# Binder variants against a Vibrio isomerase

The target was 5-carboxymethyl-2-hydroxymuconate isomerase from Vibrio.

Target sequence: MINLRMEYSAPVDERVNISRLLEDLHQVLLHDETIQRFGLSVKSNAIRSHQWFVGEQLDSADFIQLVVEVSQEYVADIRHTVIEKLTERFEQDAEKIENISVFLRAIEQHYIRHRS

Starting binder: MSYEELDKLENLKPKMRTLIGYLGGGKVFLTLKLVINGVKVAELEEEFEGEDPEDAVRKSKERAKEWAEEQRRKTSNKKIQEFLRRYMSFIEAQ

Modelled complex:
Amino acid sequence: MINLRMEYSAPVDERVNISRLLEDLHQVLLHDETIQRFGLSVKSNAIRSHQWFVGEQLDSADFIQLVVEVSQEYVADIRHTVIEKLTERFEQDAEKIENISVFLRAIEQHYIRHRS
Amino acid sequence: MSYEELDKLENLKPKMRTLIGYLGGGKVFLTLKLVINGVKVAELEEEFEGEDPEDAVRKSKERAKEWAEEQRRKTSNKKIQEFLRRYMSFIEAQ
């Protein structure tokens, strides 16, 4: 499974169609040849941050942060292709946004919830 | 376009594109692109190795903050300077 989590500041809503952006990023992952070859499912969501505080100041920074999470065994194989394709889509759908950060994170697989 | 040319402009729209990715084996890569009015004025690509992946990410964020300060020192434009100061605070909090 690949998790795509987008967090964005409230001002972004005025300049970016977040629902369209999230759908487009989701489709990039769904149609990626490497992700399809591994048979990985894709789950995506977006969270709006009402306010940001950094230290003692309220910061209304204009940002989108994307976290892509996948099992450690797949990280090396998907990092270049997936990250490049997602970054390219941001420049198409959200080029006006001041700060865009993309994180590719490995998660440890643990099957303690398995019930077979 | 150089910072000297950008320092003369009034309607600047600075943007930062940050990419931090896990390479495996406790290594992380960092890509930074500072884009102003559609022009990439500076970029960084570096890899970091730490005791574990979280340590490598921390190092990459510290490098991003240091790099942004380097860019801030290269310009006299207050809008760019303030943007970079906000970025340094933002990336530190991530």
């Amino acid at each position: 499974m690949i998790n795509l989590r987008m967090e964005y500041s409230a001002p972004v809503d005025e300049r970016v169609n977040i629902s369209r952006l999230l759908e487009d990023l989701h489709q990039v992952l769904l149609h990626d040849e490497t992700i399809q070859r591994f048979g990985l499912s894709v789950k995506s969501n977006a969270i709006r941050s009402h306010q940001w505080f950094v230290g003692e100041q309220l910061d209304s920074a204009d940002f989108i942060q994307l976290v892509v999470e996948v099992s450690q065994e797949y990280v090396a194989d998907i990092r270049h292709t997936v990250i490049e394709k997602l970054t390219e889509r941001f420049e198409q759908d959200a080029e006006k946004i001041e700060n865009i950060s993309v994180f590719l994170r490995a998660i440890e697989q643990h099957y303690i919830r398995h019930r077979s | 376009m150089s910072y000297e040319e950008l320092d003369k402009l009034e309607n600047l729209k600075p943007k930062m594109r940050t990419l931090i990715g896990y390479l495996g084996g406790g290594k992380v890569f960092l890509t930074l692109k500072l884009v102003i009015n559609g022009v990439k004025v500076a970029e960084l690509e570096e890899e970091f190795e730490g005791e574990d992946p979280e340590d490598a990410v921390r190092k990459s964020k510290e490098r991003a903050k240091e790099w942004a300060e380097e860019q801030r020192r290269k310009t006299s434009n207050k809008k760019i300077q303030e943007f970079l100061r906000r970025y340094m605070s933002f990336i530190e909090a991530q």

All structures and mutation effects were computed predictions, not measurements.

## The binder's first strand

The K15E/T18N mutant looked like a large step backward in predicted binding. In the starting design, binder Lys15 formed a salt bridge with target Glu95, and binder Thr18 paired backbone to backbone with target Ile100 and Val102. The variant could not be placed reliably on the target. Repulsion from Glu95 was a plausible cause, though neither mutation was tested alone.

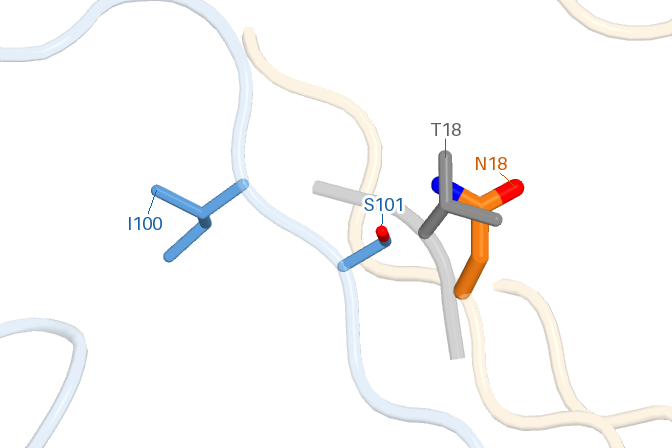
T18N near target Ile100 and Ser101, with the old side chain gray, the new one orange and target residues blue. Here and below, any dashes link polar atoms that lie close in one sampled model; the text goes by what most predictions agree on, which may be fewer bonds.

Next came R17K with L23Y. Relative to the starting design, predicted affinity was lowered. Binder Lys17 kept the salt bridge to target Glu91 but lost arginine's hydrogen bonds to the backbone of the Glu95–Glu98 loop, and binder Lys15 lost its salt bridge. Gains such as a hydrogen bond from binder Tyr23 to target Arg79 apparently did not compensate.

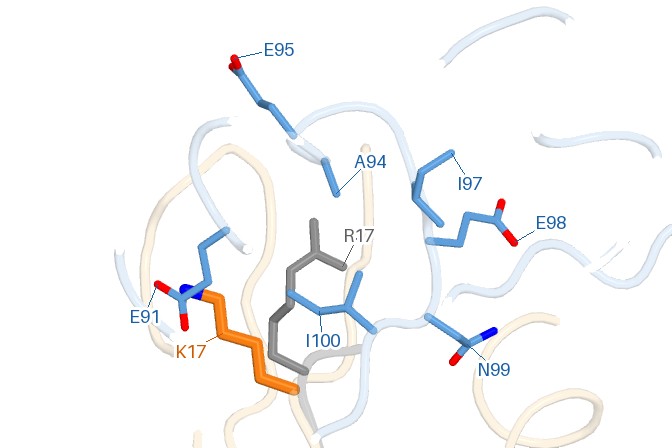
R17K beside target Glu91 and the Glu95–Glu98 loop.

In this binder, R17I with R86F reduced modelled binding. Binder Ile17 rested against target Glu91 and Ile100 without arginine's polar bonds, while binder position 86 traded a salt bridge with target Glu98 for contact with Gln57. Removing positive charges from this acidic patch may have been the cost.

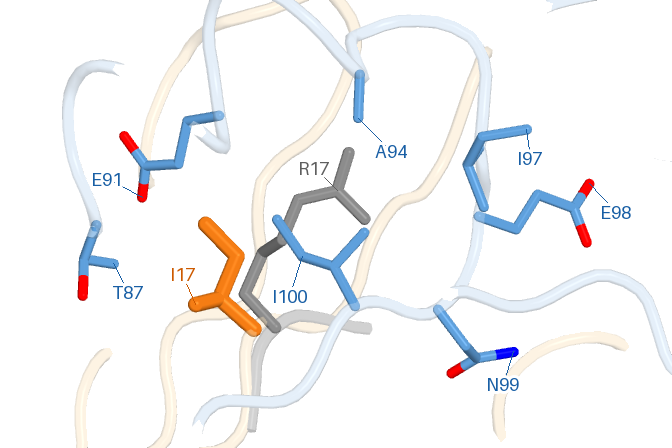
R17I near target Glu91, Glu98 and Ile100.

The K15N/I20V mutant looked like a setback in the predictions. Binder Asn15 still touched target Glu98 but no longer bonded to Glu95, whereas binder Val20 preserved isoleucine's backbone pairing and contact with target Phe103. That pointed tentatively to the loss of the long, charged lysine.

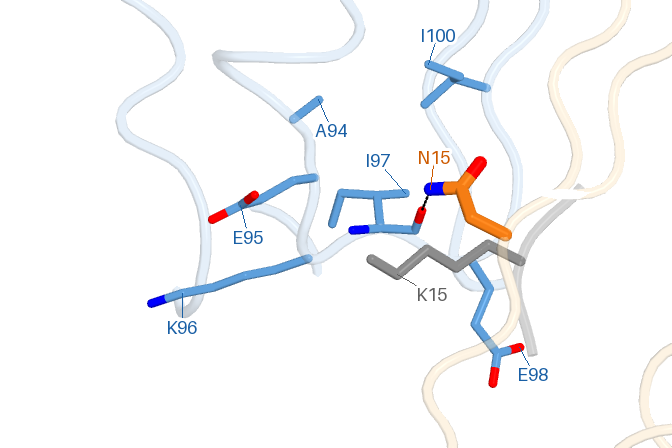
K15N beside target Glu95 and Glu98.

L12P and Y22E were then applied to the starting design. Predicted affinity rose sharply, making this the best design so far. Binder Tyr22 had leaned on target Ala106; Glu22 kept the backbone pairing with target Leu104, lay against Arg105 and hydrogen-bonded to the Ala106 backbone. An acid plausibly suited the neighboring arginine, although no salt bridge appeared. Binder position 12 had no stable target contact before or after, but proline could have helped by stiffening its loop.

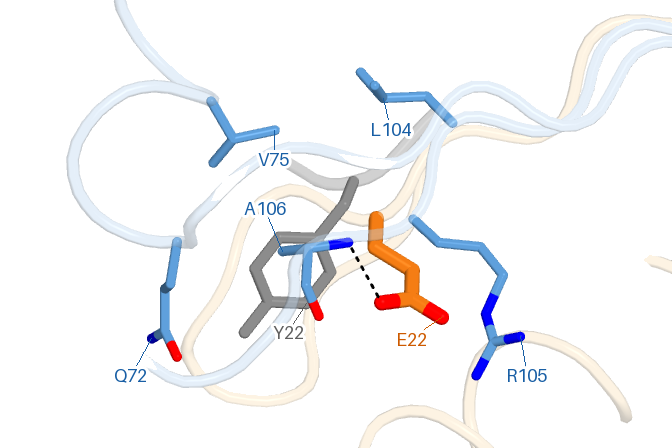
Y22E alongside target Leu104, Arg105 and Ala106.

On this background, T18I with R86K greatly reduced predicted binding. Binder Ile18 retained threonine's backbone pairing and contact with target Ser101. Binder Lys86, though still positive, lost the salt bridge to target Glu98 and only grazed Val54, and binder Lys15 also lost touch with Glu98. Arginine's reach may have mattered, but the contacts did not explain so large a drop.

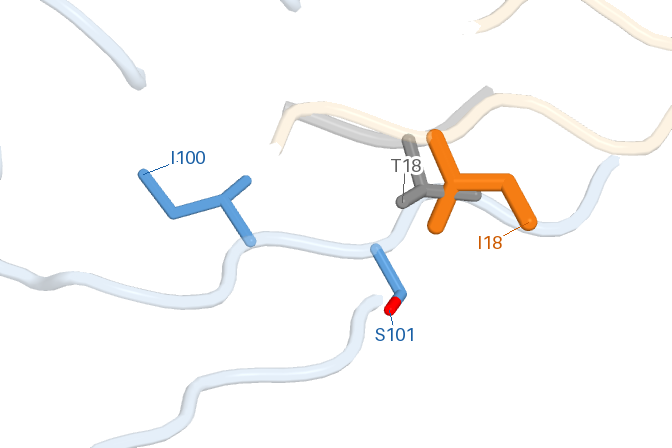
T18I next to target Ile100 and Ser101.

The G21E/R85Y mutant looked like an improvement in computed affinity and became the best design so far. Binder Gly21 had scarcely reached target Leu104; Glu21 packed against it and formed a salt bridge with target Arg79. Binder Glu22 and Val57 also gained contact with target Phe103. Binder position 85 had no lasting target contact in either form, so filling space with a complementary charge at 21 seemed the likelier explanation, though it was not isolated.

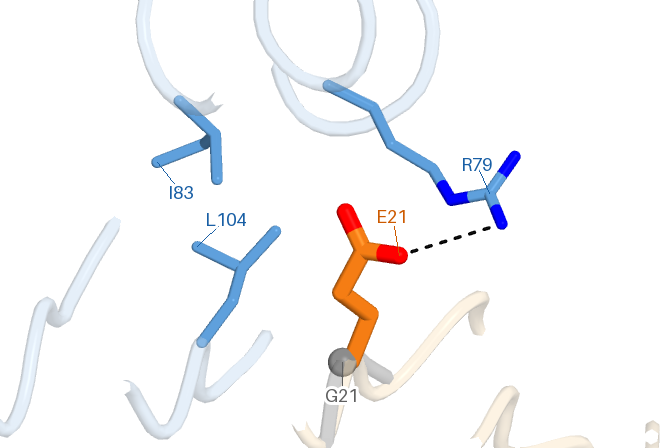
G21E among target Arg79, Ile83 and Leu104.

## The binder's helices and tail

The next pair was S60R and Q94V. Relative to the best design so far, predicted affinity fell. The binder's terminal Gln94 had hydrogen-bonded to target Gln65, which valine's side chain could not do; it packed on target Phe103 instead. Binder Arg60 only brushed that ring, and binder Val57 lost contact with it. Either mutation could have been responsible.

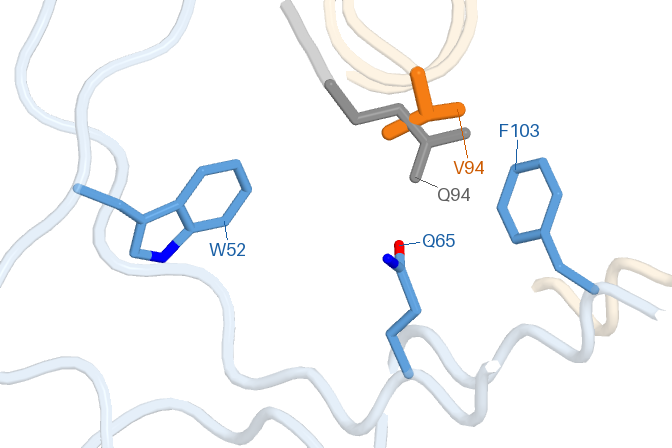
Q94V near target Trp52, Gln65 and Phe103.

K33R with F83V left modelled binding essentially unaltered. Binder position 33 lost a marginal contact with target Glu91, and binder Val83 lay against target Glu98 as phenylalanine had. An aromatic ring at 83 therefore seemed dispensable.

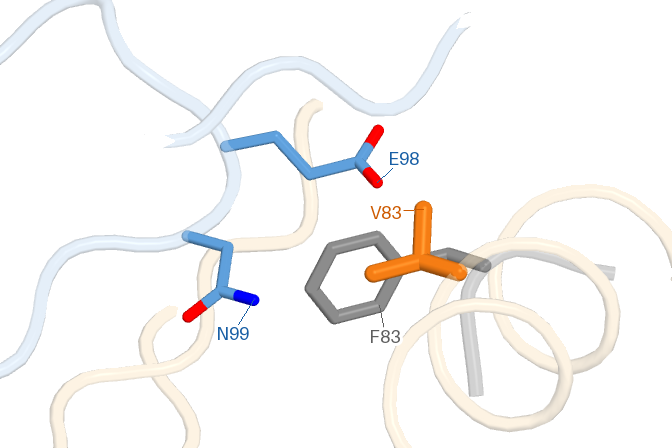
F83V beside target Glu98 and Asn99.

The F83Y/Q94V mutant looked like a wash in the predictions. Binder Tyr83 added hydrogen bonds to target Asn99 and the Glu98 backbone, but binder Val94 gave up the bond to target Gln65, and binder Arg86 lost its salt bridge. Gains and losses may have cancelled.

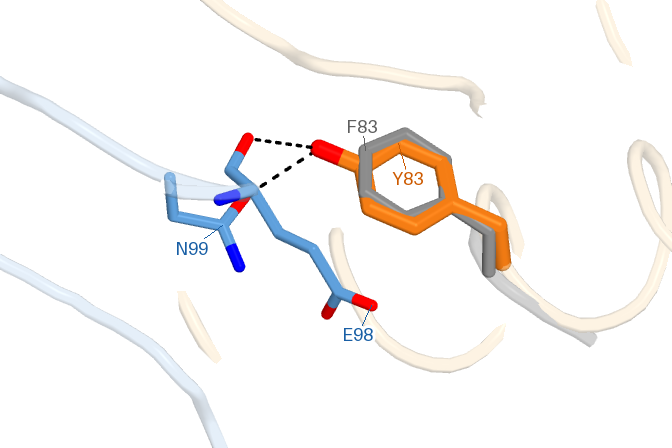
F83Y beside target Glu98 and Asn99.

F29D and F90Y followed. Computed affinity was neither clearly raised nor lowered. Binder Asp29 added a salt bridge to target Arg79, where phenylalanine had only packed. Binder Tyr90 stayed on target Phe63, touched Asn99 and hydrogen-bonded to Ser101. The new polar bonds may only have repaid the cost of shedding water.

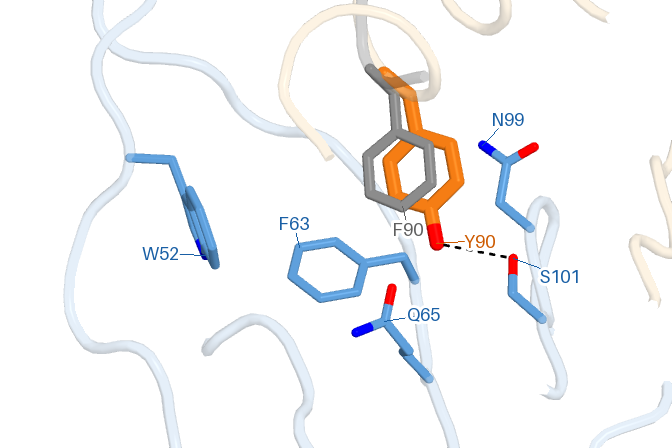
F90Y among target Phe63, Asn99 and Ser101.

## The strand pairing and its flanks

In this binder, T18L with L19Y made little difference to predicted binding. Binder Leu18 kept the backbone pairing and reached target Phe103, while binder Glu22 and Val57 lost contact with that ring. Binder Tyr19 remained on target Val102, reached Thr87 and hydrogen-bonded to Glu91. Threonine at 18 thus appeared replaceable, at least alongside Tyr19.

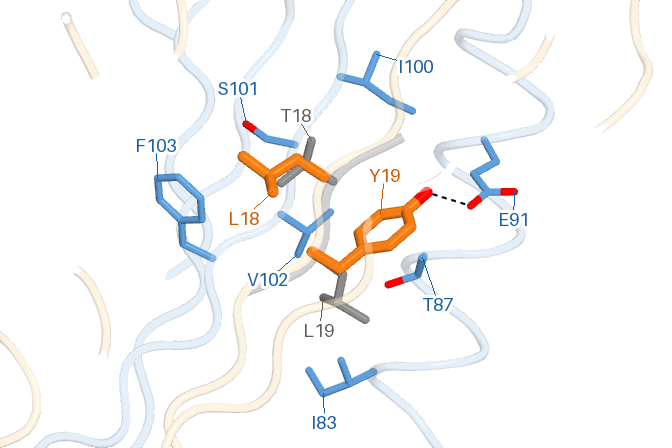
T18L and L19Y with target Thr87, Glu91, Val102 and Phe103.

Next were L19K and F29L. Predicted affinity stayed about level with the best design so far. Binder Lys19 still touched target Val102 and gained a salt bridge to Glu84. Possibly offsetting this, binder Glu21 sat near that same negative charge, and binder Leu29 kept little of phenylalanine's contact with target Arg79.

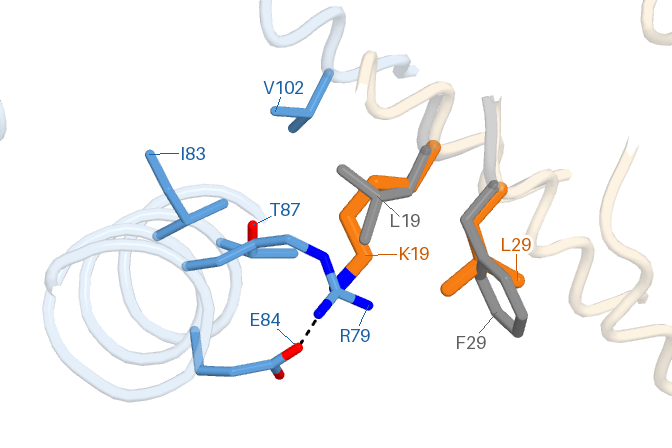
L19K and F29L with target Arg79, Glu84 and Val102.

R17Q with F90S did not appreciably alter modelled binding. Binder Gln17 still packed on target Glu91 and Ile100 but lost the hydrogen bonds to the loop backbone, and binder Lys15 lost its bonds to target Glu95. Binder Ser90 exchanged packing on target Phe63 for a hydrogen bond to Asn99. New contacts, including binder Lys15 with target Ala94 and Ile100, may have compensated, so the lost bonds did not seem indispensable.

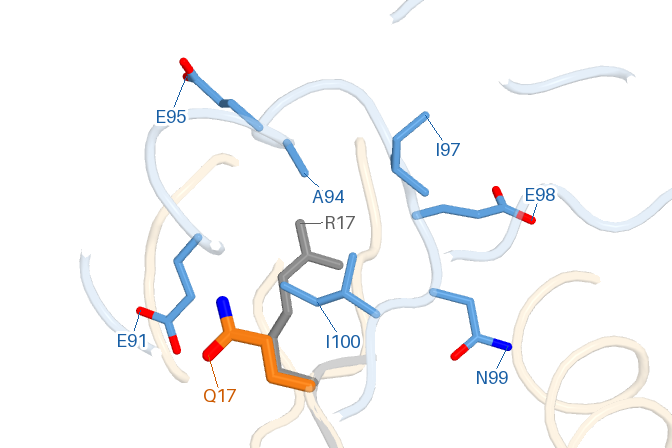
R17Q near target Glu91, Glu95 and Ile100.

The T18F/R86N mutant looked like a step backward in predicted affinity. Binder Phe18 made the same contacts as threonine, whereas the short, neutral Asn86 lost the salt bridge to target Glu98 and found no steady partner. This suggested a cost at 86, without excluding one from the bulky ring.

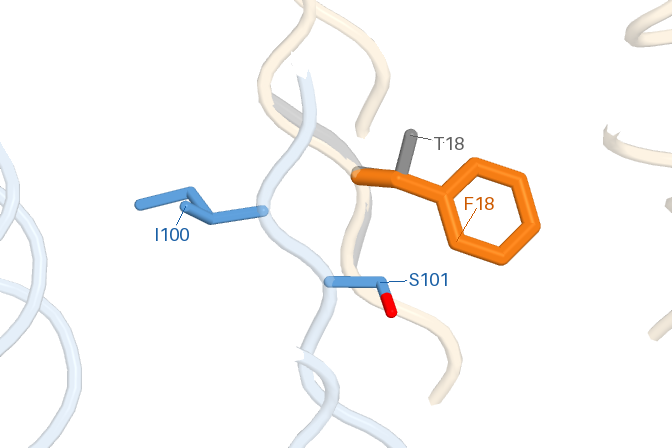
T18F next to target Ile100 and Ser101.

Then came I20L with F83Q. Computed affinity hardly moved. Binder Leu20 reproduced isoleucine's backbone pairing and packing on target Phe103, as might be expected of a similar aliphatic residue. Binder Gln83 stayed against target Glu98 and added a hydrogen bond to Asn99, without evident benefit.

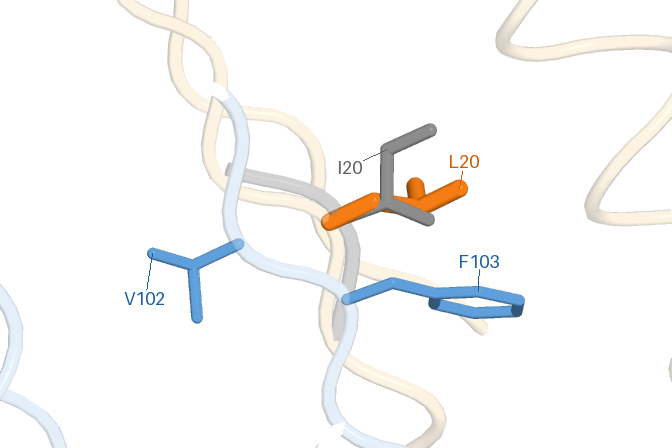
I20L alongside target Val102 and Phe103.

M16L with R86A reduced predicted binding. Binder Leu16 preserved the backbone pairing with target Glu98 and Ile100, although neighboring binder Arg17 lost its hydrogen bond to target Glu95. Binder Ala86 could not reach Glu98, again suggesting a cost to removing that arginine.

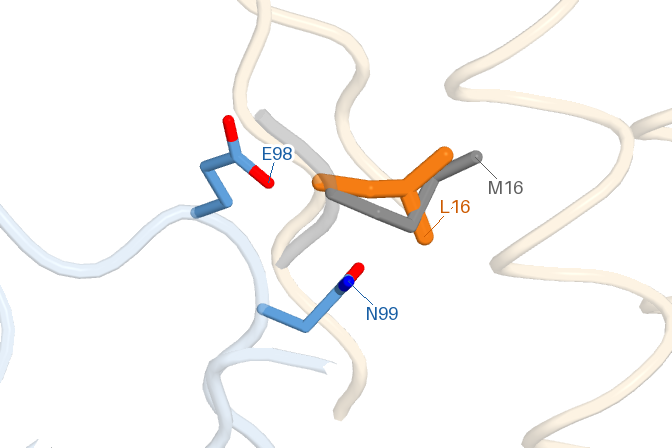
M16L beside target Glu98 and Asn99.

The L44F/F90I mutant looked about even in predicted binding. Binder position 44 had no steady target contact either way. Binder Ile90 left target Phe63 for Trp52, Ala61 and Asn99, so one patch of packing may have substituted for another. Hydrogen bonds from binder Arg17 to target Glu95 and from binder Gln94 to target Gln65 also lapsed.

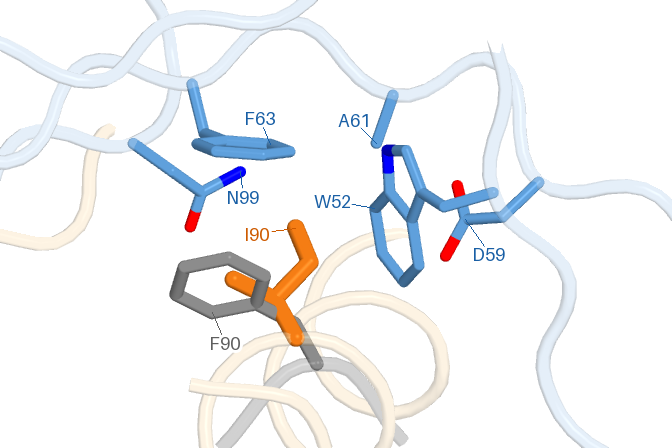
F90I among target Trp52, Ala61, Phe63 and Asn99.

## The whole interface

The best design overall carried L12P, G21E, Y22E and R85Y. It had a confidently modelled interface and was predicted to bind far better than the start.

Final binder: MSYEELDKLENPKPKMRTLIEELGGGKVFLTLKLVINGVKVAELEEEFEGEDPEDAVRKSKERAKEWAEEQRRKTSNKKIQEFLYRYMSFIEAQ

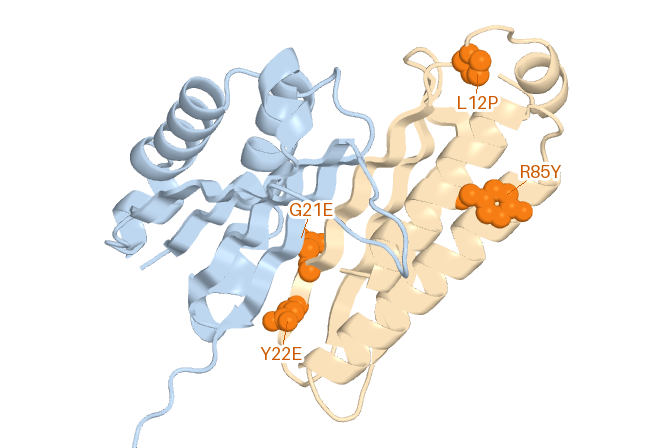
The final complex, with the target pale blue, the binder pale orange and side chains that differ from the start as orange spheres.

The predictions favored a binder strand whose positions 16, 18, 20 and 22 paired with the target backbone from Glu98 to Leu104. They also favored glutamates at binder 21 and 22, beside target Arg79 and Arg105, although each arrived with a second mutation. At the target's acidic Glu95–Glu98 loop, they favored keeping binder Lys15 and Arg86. Every variant replacing either fared worse, even with lysine at 86, yet each salt bridge disappeared in another variant without a net penalty, so those bonds alone were not the explanation.

Binder position 20 kept its contact with target Phe103 with each aliphatic side chain tried, and binder positions 19, 29, 83 and 90 tolerated varied chemistry. Evidence at binder 17, 18 and 94 was mixed, with no predicted advantage in leaving arginine, threonine and glutamine. The predictions argued mainly against an acid at binder 15, replacing Arg86, and assuming that an extra hydrogen bond would strengthen binding.